# Editing a minibinder against a putative addiction module antidote protein

The target is a putative addiction module antidote protein from Betaproteobacteria.

Target sequence: MNATTLREWDSAEYLKTDEDMVLYLEACMEEAGDDAAFIAKALGNIARAKGMTQLAKETGLGRESLYKALSGEGNPSFATILKVTRALGIKLHPQAATP

Starting binder sequence: SPILNPEERKYYKRRAIWRIMALADRLQIPSEPVEKLIEKILNGNLGTRDEIEAQAEKSLETLQEIKEEMERNQ

Modelled complex:
Amino acid sequence: MNATTLREWDSAEYLKTDEDMVLYLEACMEEAGDDAAFIAKALGNIARAKGMTQLAKETGLGRESLYKALSGEGNPSFATILKVTRALGIKLHPQAATP
Amino acid sequence: SPILNPEERKYYKRRAIWRIMALADRLQIPSEPVEKLIEKILNGNLGTRDEIEAQAEKSLETLQEIKEEMERNQ
Repeated sequence: MNATTLREWDSAEYLKTDEDMVLYLEACMEEAGDDAAFIAKALGNIARAKGMTQLAKETGLGRESLYKALSGEGNPSFATILKVTRALGIKLHPQAATP
Repeated sequence: SPILNPEERKYYKRRAIWRIMALADRLQIPSEPVEKLIEKILNGNLGTRDEIEAQAEKSLETLQEIKEEMERNQ
């Protein structure tokens, strides 16, 4: 695009460490944890930062399936989300919602 | 709020920055204003948790205002 088109923010460019990735996901979940498309896209940003090809190997899922599932335009199963979070080194920890 | 030591200040500033980044992703904000908001957190004279969180809240409001302006100009 030319110089008059503004570049959109992309958090993946700033995700360097595992701690960064956890803090980012926590922030996304606090922002809109009930927005499945947003959270899947957030996992996609983490996956791009860590390496999509390696994630496919570790999850046993097809690379094309992962791209679609984590695009924010897919509808990944919960099983897929669990495989992805485990492969990314992220443990899900439940916390009670306050009324 | 008590004055934070340097490590505590770094920790709370990092958390604030990730909140800014998460909302910027969600709203698809241009990178330049997001970078300026991050710099305000990093470079601000913010000595307490409350000051850092207050600046973070202002930054989140700014992101929302930018999004609303983008929608009006489309």

All structures and binding changes here are computed by a model, not measured.

## A22E + E35P

The starting binder is the first parent sequence, the running best against which a variant is compared. Its A22, in helix 1, rests against target A27 and C28, and its E35, in helix 2, forms a salt bridge with target R7. What does A22E + E35P do?

The variant is predicted to bind far worse, and the model cannot place it reliably. Glutamate may bury a charge and proline may disrupt the helix, but their effects cannot be separated.

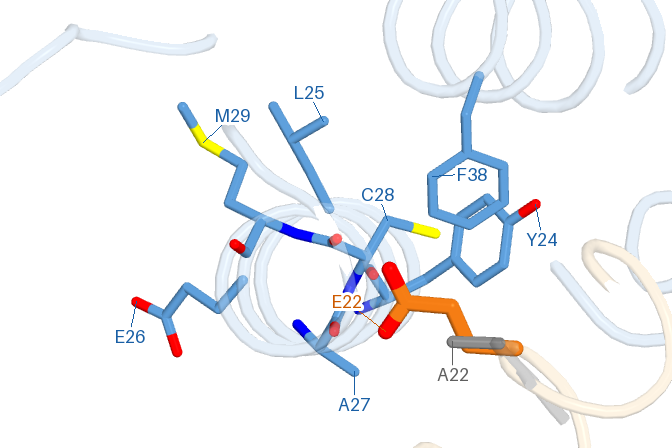
A22E is overlaid on the parent pose near target A27, C28 and F38, with the old side chain gray, the new one orange and target residues blue. Here and below, any dashes link polar atoms that lie close in one sampled model; the text goes by what most predictions agree on, which may be fewer bonds.

## V34M

Binder V34, in helix 2, lies against target W9. How does the longer side chain of V34M fare?

Predicted binding is about the same, so the parent sequence stays. M34 still touches target W9, although binder A24 loses that contact and binder S31 loses hydrogen bonds to the target backbone. The ring seems to accept either nonpolar partner.

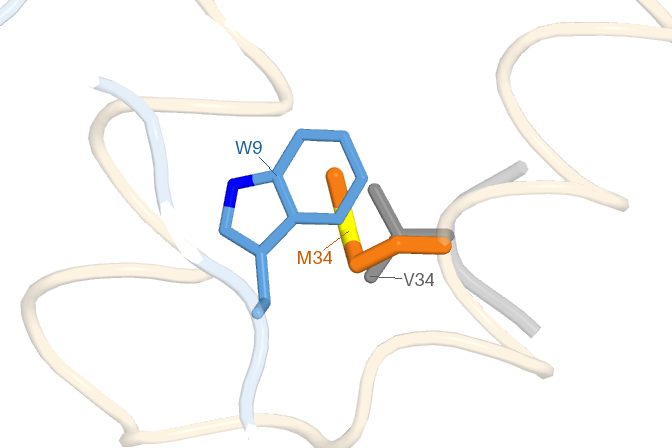
V34M is shown beside target W9.

## V34E

What happens when V34E replaces the same valine, next to target W9, with an acid?

By the model, this variant is far less likely to bind. E34 makes no lasting contact, the binder shifts, and its D25 loses a hydrogen bond to target S11. A carboxylate is probably a poor cover for the tryptophan ring.

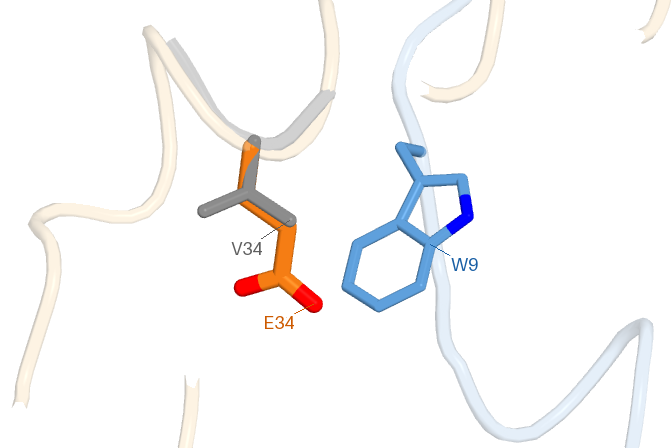
V34E appears beside target W9, with the old binder overlaid on the new pose.

## A22M

Binder A22 meets target A27 and C28 with just a methyl group. What follows when A22M lengthens it?

The variant is predicted to bind worse. M22 keeps target C28 and reaches E31 and F38, but leaves A27. Contacts also appear elsewhere without rescuing the result, which suggests that the close fit of alanine matters more than extra reach.

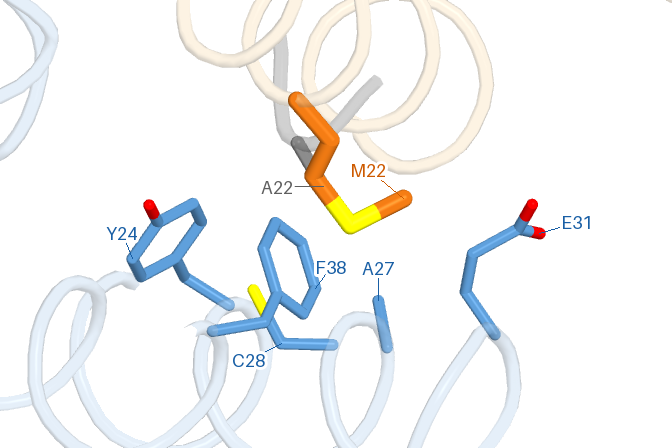
A22M is drawn among target A27, C28, E31 and F38.

## L23Y + I29L

Binder L23, in helix 1, touches target E31, while binder I29, in the loop, shares a backbone hydrogen bond with target W9. What is the effect of L23Y + I29L?

Predicted binding hardly changes, and neither edit is kept. Both contacts persist; elsewhere, binder E35 gains a hydrogen bond to target Y14 and binder R26 loses its salt bridge to target D35. A backbone bond needs no particular side chain, which may explain the tolerance at position 29.

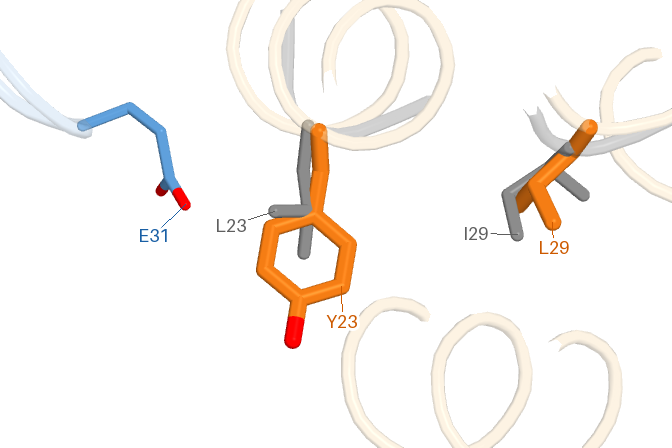
L23Y and I29L are shown with target E31.

## A22L

A22L puts a branched, nonpolar side chain where the binder's alanine meets target A27 and C28. How does it compare with the parent sequence?

It is predicted to bind far worse. L22 trades target A27 for F38 and A42 while keeping C28, and binder D25 loses its hydrogen bond to target Y24. As with methionine, added bulk probably disturbs the seating of helix 1.

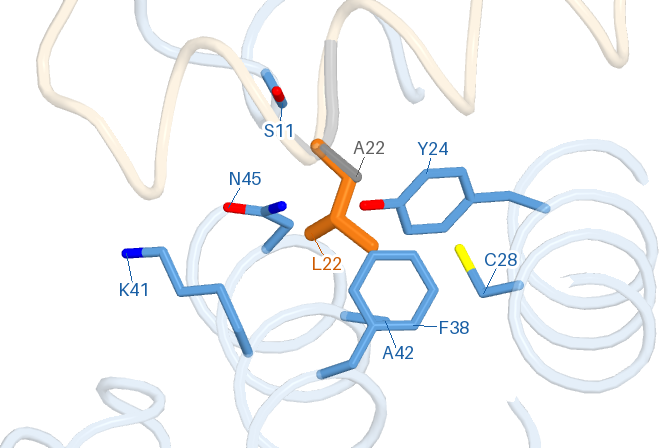
A22L appears near target Y24, C28, F38 and A42, with the old binder overlaid on the new pose.

## D25L + S31T

Binder D25, in helix 1, hydrogen-bonds to target S11 and Y24, close to the like charge of target D10. Binder S31, in helix 2, bonds to the backbone of target R7, E8 and W9. What comes of D25L + S31T?

The model finds this variant less likely to bind. L25 gives up the hydrogen bonds and leans on target F38, K41 and A42. T31 keeps side-chain bonds to the target backbone but loses the backbone-to-backbone bond with R7. The missing polar contacts are a plausible cause, though neither edit is isolated.

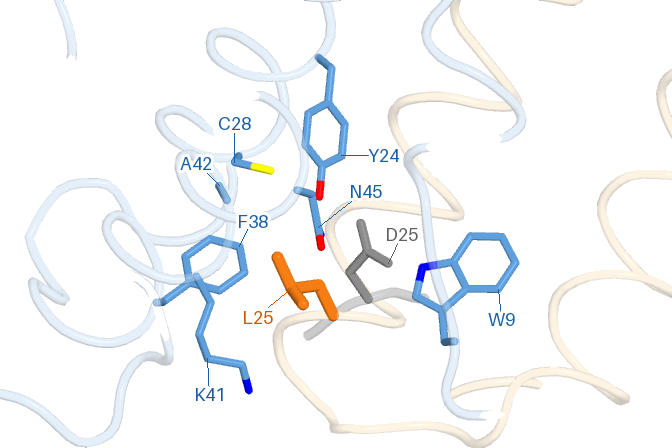
D25L is shown among target Y24, F38, K41 and A42.

## A22I + S31Y

Binder A22 sits on target A27 and C28, and binder S31 lies along target R7 to W9. What if A22I + S31Y enlarges both?

Predicted binding is far worse, and no dependable arrangement of the complex emerges. Crowding at position 22 would fit the methionine and leucine results, but the tyrosine could also contribute.

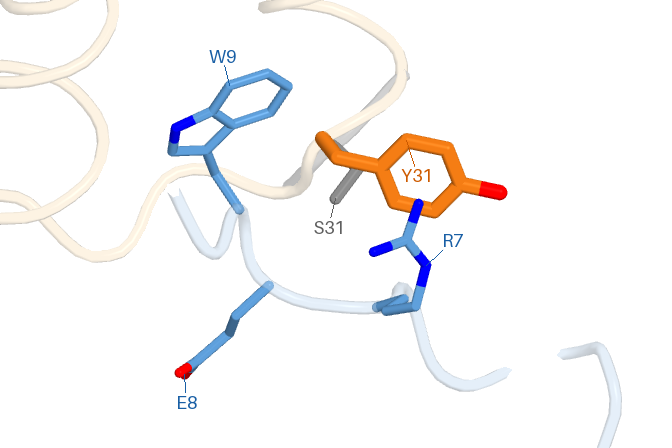
S31Y is overlaid on the parent pose beside target R7, E8 and W9.

## R26Q

Binder R26, in helix 1, forms salt bridges with target E31 and D35 and lies against A32 and F38. How does the neutral amide of R26Q perform?

This variant is predicted to bind worse. Of those partners, Q26 retains only F38. Arginine likely suits the site because its long stem covers nonpolar surface while its charged tip reaches the acids.

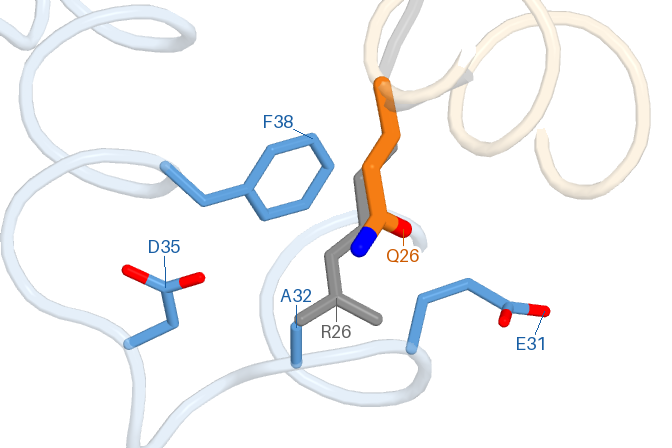
R26Q is drawn with target E31, A32, D35 and F38.

## D25N

Binder D25 hydrogen-bonds to target S11 and Y24 while sitting near target D10. What happens when D25N keeps its shape and removes its charge?

The variant is far less likely to bind, according to the model. N25 only grazes target W9, D10 and S11, and the hydrogen bonds are gone. The site seems to need aspartate's two accepting oxygens more than relief from the nearby like charge.

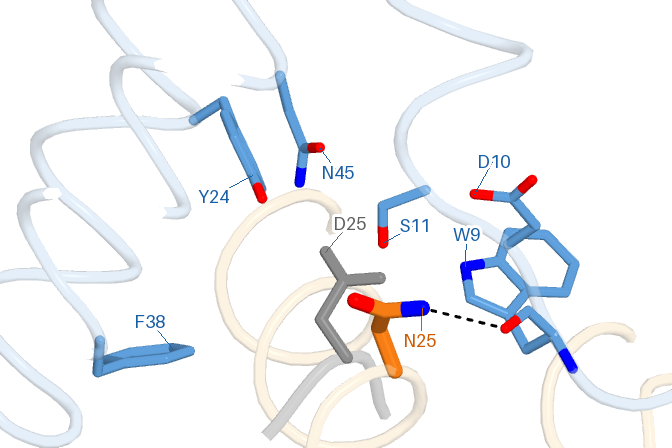
D25N appears with target W9, D10, S11 and Y24.

## R14N + M21D

In helix 1, binder R14 forms salt bridges with target E19 and D20, and binder M21 nestles among target W9, S11 and Y14. Where does R14N + M21D lead?

It leads to far worse predicted binding, with no trustworthy placement of the binder. A charge among the aromatic rings is a reasonable suspect, but the paired edits leave the cause open.

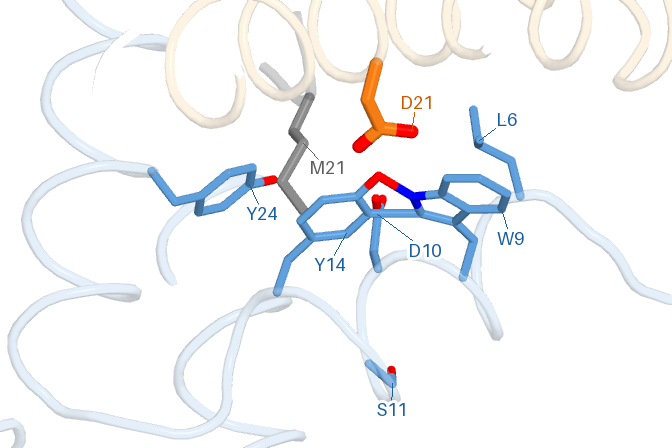
M21D is shown among target W9, S11, Y14 and Y24.

## R14Q

R14Q changes only the binder arginine that pairs with target E19 and D20. What does glutamine do here?

The variant is predicted to bind far better and becomes the parent sequence. Q14 has no consistent contact with the target, so the contacts do not explain the gain. A modelled salt bridge is evidently no guarantee that a residue helps.

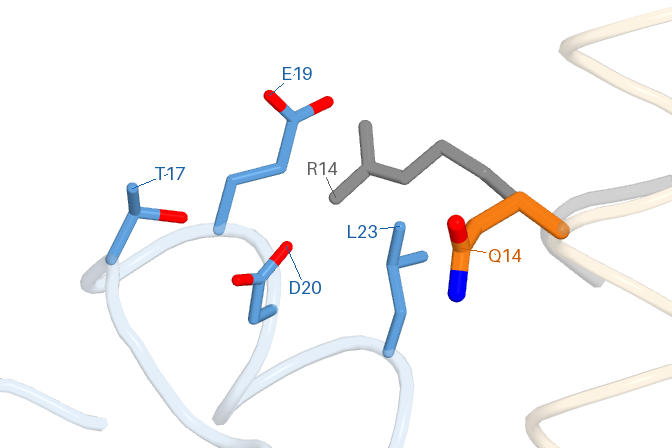
R14Q is drawn near target E19, D20 and L23.

## R26M

In the new parent sequence, binder R26 still pairs with target E31 and D35 and touches A32 and F38. How does R26M, long but uncharged, compare?

The model makes it far less likely to bind. M26 keeps A32 and F38 but loses the salt bridges, and a new one from binder R19 to target E31 does not make up the difference. As with glutamine, the missing positive charge probably matters.

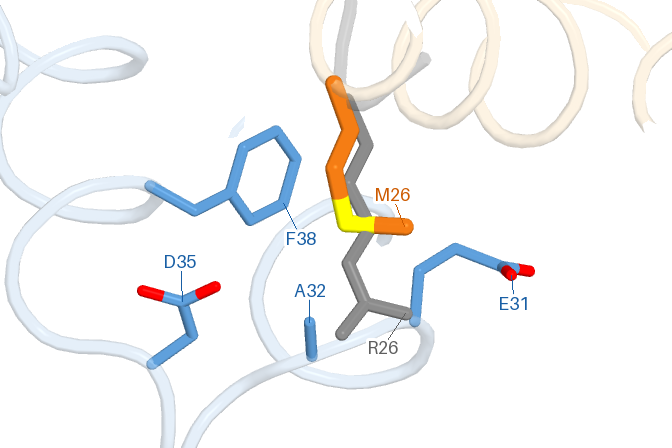
R26M is shown with target E31, A32, D35 and F38.

## A22S

What results when A22S adds a hydroxyl to the binder alanine facing target A27 and C28?

The variant is predicted to bind far worse. S22 touches only C28, and binder L23 parts from target E31. Since serine is small, this spot appears to demand nonpolar character as well as compactness.

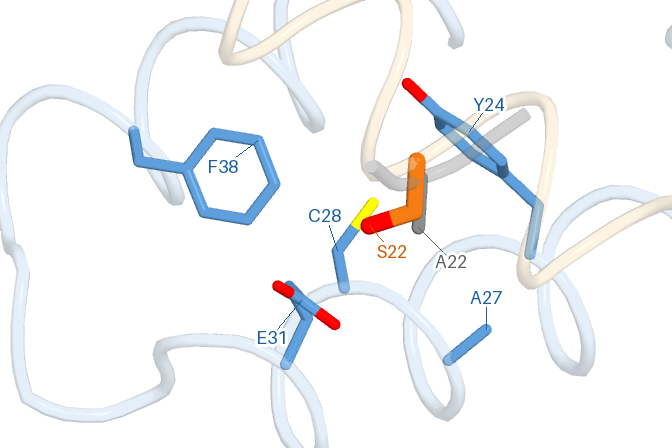
A22S appears beside target A27, C28 and E31.

## M21W + Q28R

Binder M21 contacts target W9, S11 and Y14, and binder Q28, in the loop, touches target E8. What does M21W + Q28R bring?

Binding is far worse in the prediction. R28 forms a salt bridge with target E8, while W21 keeps W9 and Y14 but loses S11. A rigid ring may fit less well than flexible methionine, although either edit could be responsible.

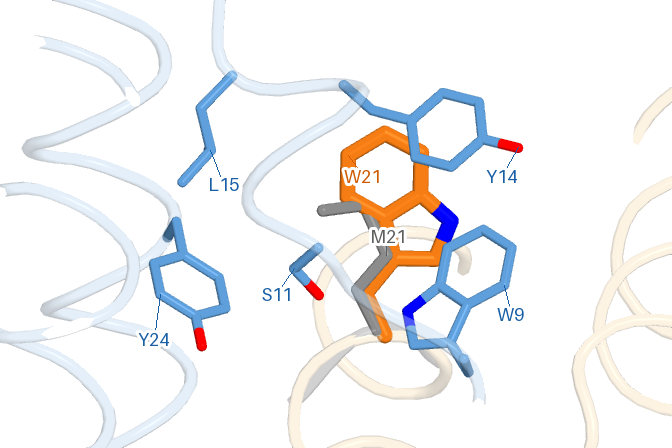
M21W is drawn among target W9, S11 and Y14.

## R26H + V34K

Binder R26 bridges to target E31 and D35, and binder V34 covers target W9. How does the interface respond to R26H + V34K?

This variant is far less likely to bind, by the model. H26 keeps target A32 and F38 but has only a hydrogen bond to D35 in place of the salt bridges. K34 still touches target W9, while the binder's loop loses contacts with target L6 and W9. Earlier single edits suggest that both removing charge at 26 and adding it at 34 could hurt.

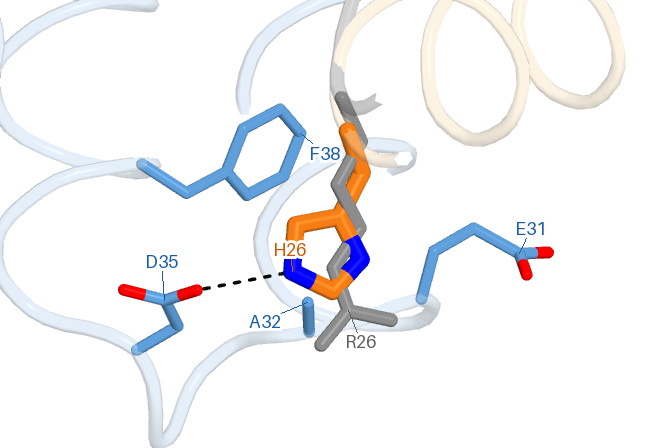
R26H is shown with target E31, A32, D35 and F38.

## Q28E + S31A

Binder Q28 touches target E8. Binder S31 lies against target R7 and W9, bonding to R7 through both backbone and side chain. What does Q28E + S31A change?

The variant is predicted to bind better, and both edits join R14Q in the parent sequence. E28 merely brushes target K41. A31 keeps the backbone bond and the packing, and binder I38 gains contact with target Y14. The serine hydroxyl seems dispensable, but neither edit can be credited alone.

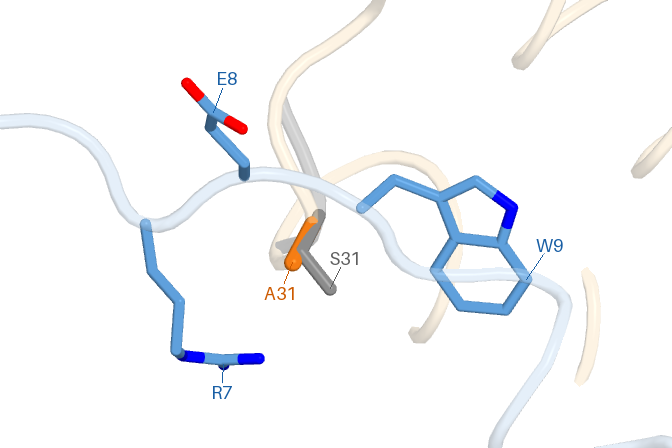
S31A appears beside target R7, E8 and W9.

## W18S

Binder W18, in helix 1, spreads across target L15, D20, L23 and Y24. What happens when W18S removes its ring?

The model finds this variant more likely to bind, so W18S is carried forward. S18 touches only target L23, which binder Y11, Q14 and R15 now also reach. Removing the bulky ring may let this end of the helix settle closer.

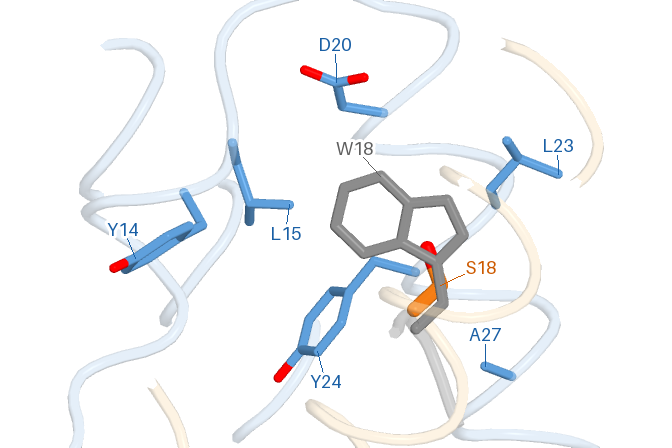
W18S is drawn among target L15, D20, L23 and Y24.

## Y11F

Binder Y11, in helix 1, now rests on target L23. What is the effect of Y11F, which removes its hydroxyl?

Predicted binding is essentially unchanged, and the parent sequence keeps tyrosine. F11 makes the same contact, suggesting that the ring is what meets the leucine.

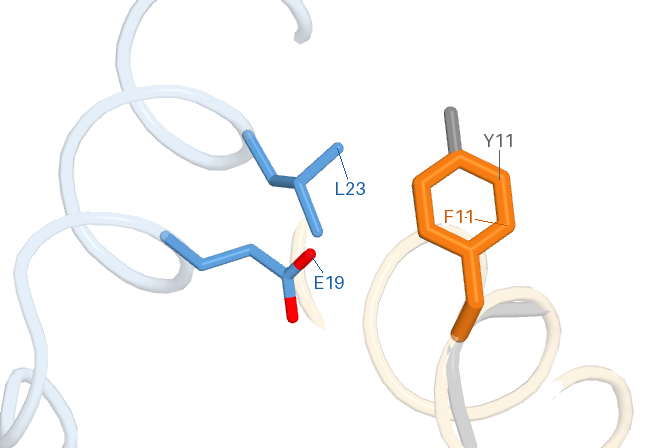
Y11F is shown near target E19 and L23.

## R14Q + W18S + Q28E + S31A

The best design overall carries these four edits. It is predicted to bind far better than the start, and the model is confident in its interface.

Final binder sequence: SPILNPEERKYYKQRAISRIMALADRLEIPAEPVEKLIEKILNGNLGTRDEIEAQAEKSLETLQEIKEEMERNQ

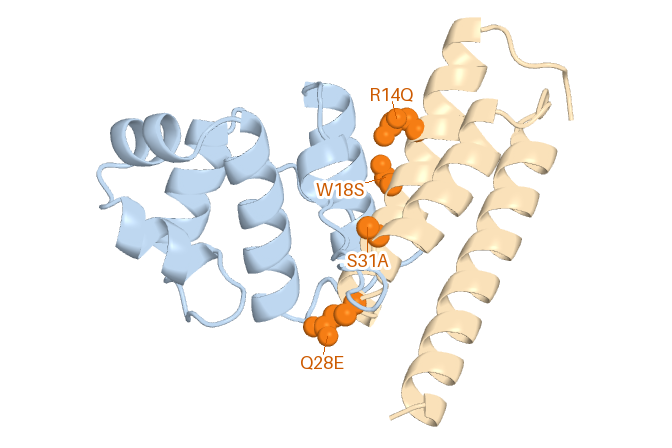
The final complex has the target in pale blue and the binder in pale orange, with R14Q, W18S, Q28E and S31A as orange spheres.

## What this target wants from a binder

The predictions favor an interface centered on binder positions 21, 22, 25 and 26. Flexible, nonpolar M21 fits among target W9, Y14, L15 and Y24, and small A22 sits against target A27 and C28. Binder D25 accepts hydrogen bonds from target S11 and Y24, while binder R26 covers target E31, A32 and F38 and pairs with D35.

A second patch holds the target's N-terminal loop. Binder P30 touches target L6, a small residue at 31 bonds through its backbone to target R7, and binder E35 pairs with that arginine. Nonpolar side chains at 34 and 38 cover target W9. Around target L23, the model prefers glutamine to arginine at binder position 14 and serine to tryptophan at 18, and accepts tyrosine or phenylalanine at 11.

The predictions argue against bulk or polarity at binder position 22, replacing D25 or R26, and placing a charge at 34. On the weaker evidence of paired edits, they also disfavor aspartate or tryptophan at 21, larger residues at 31 and proline at 35.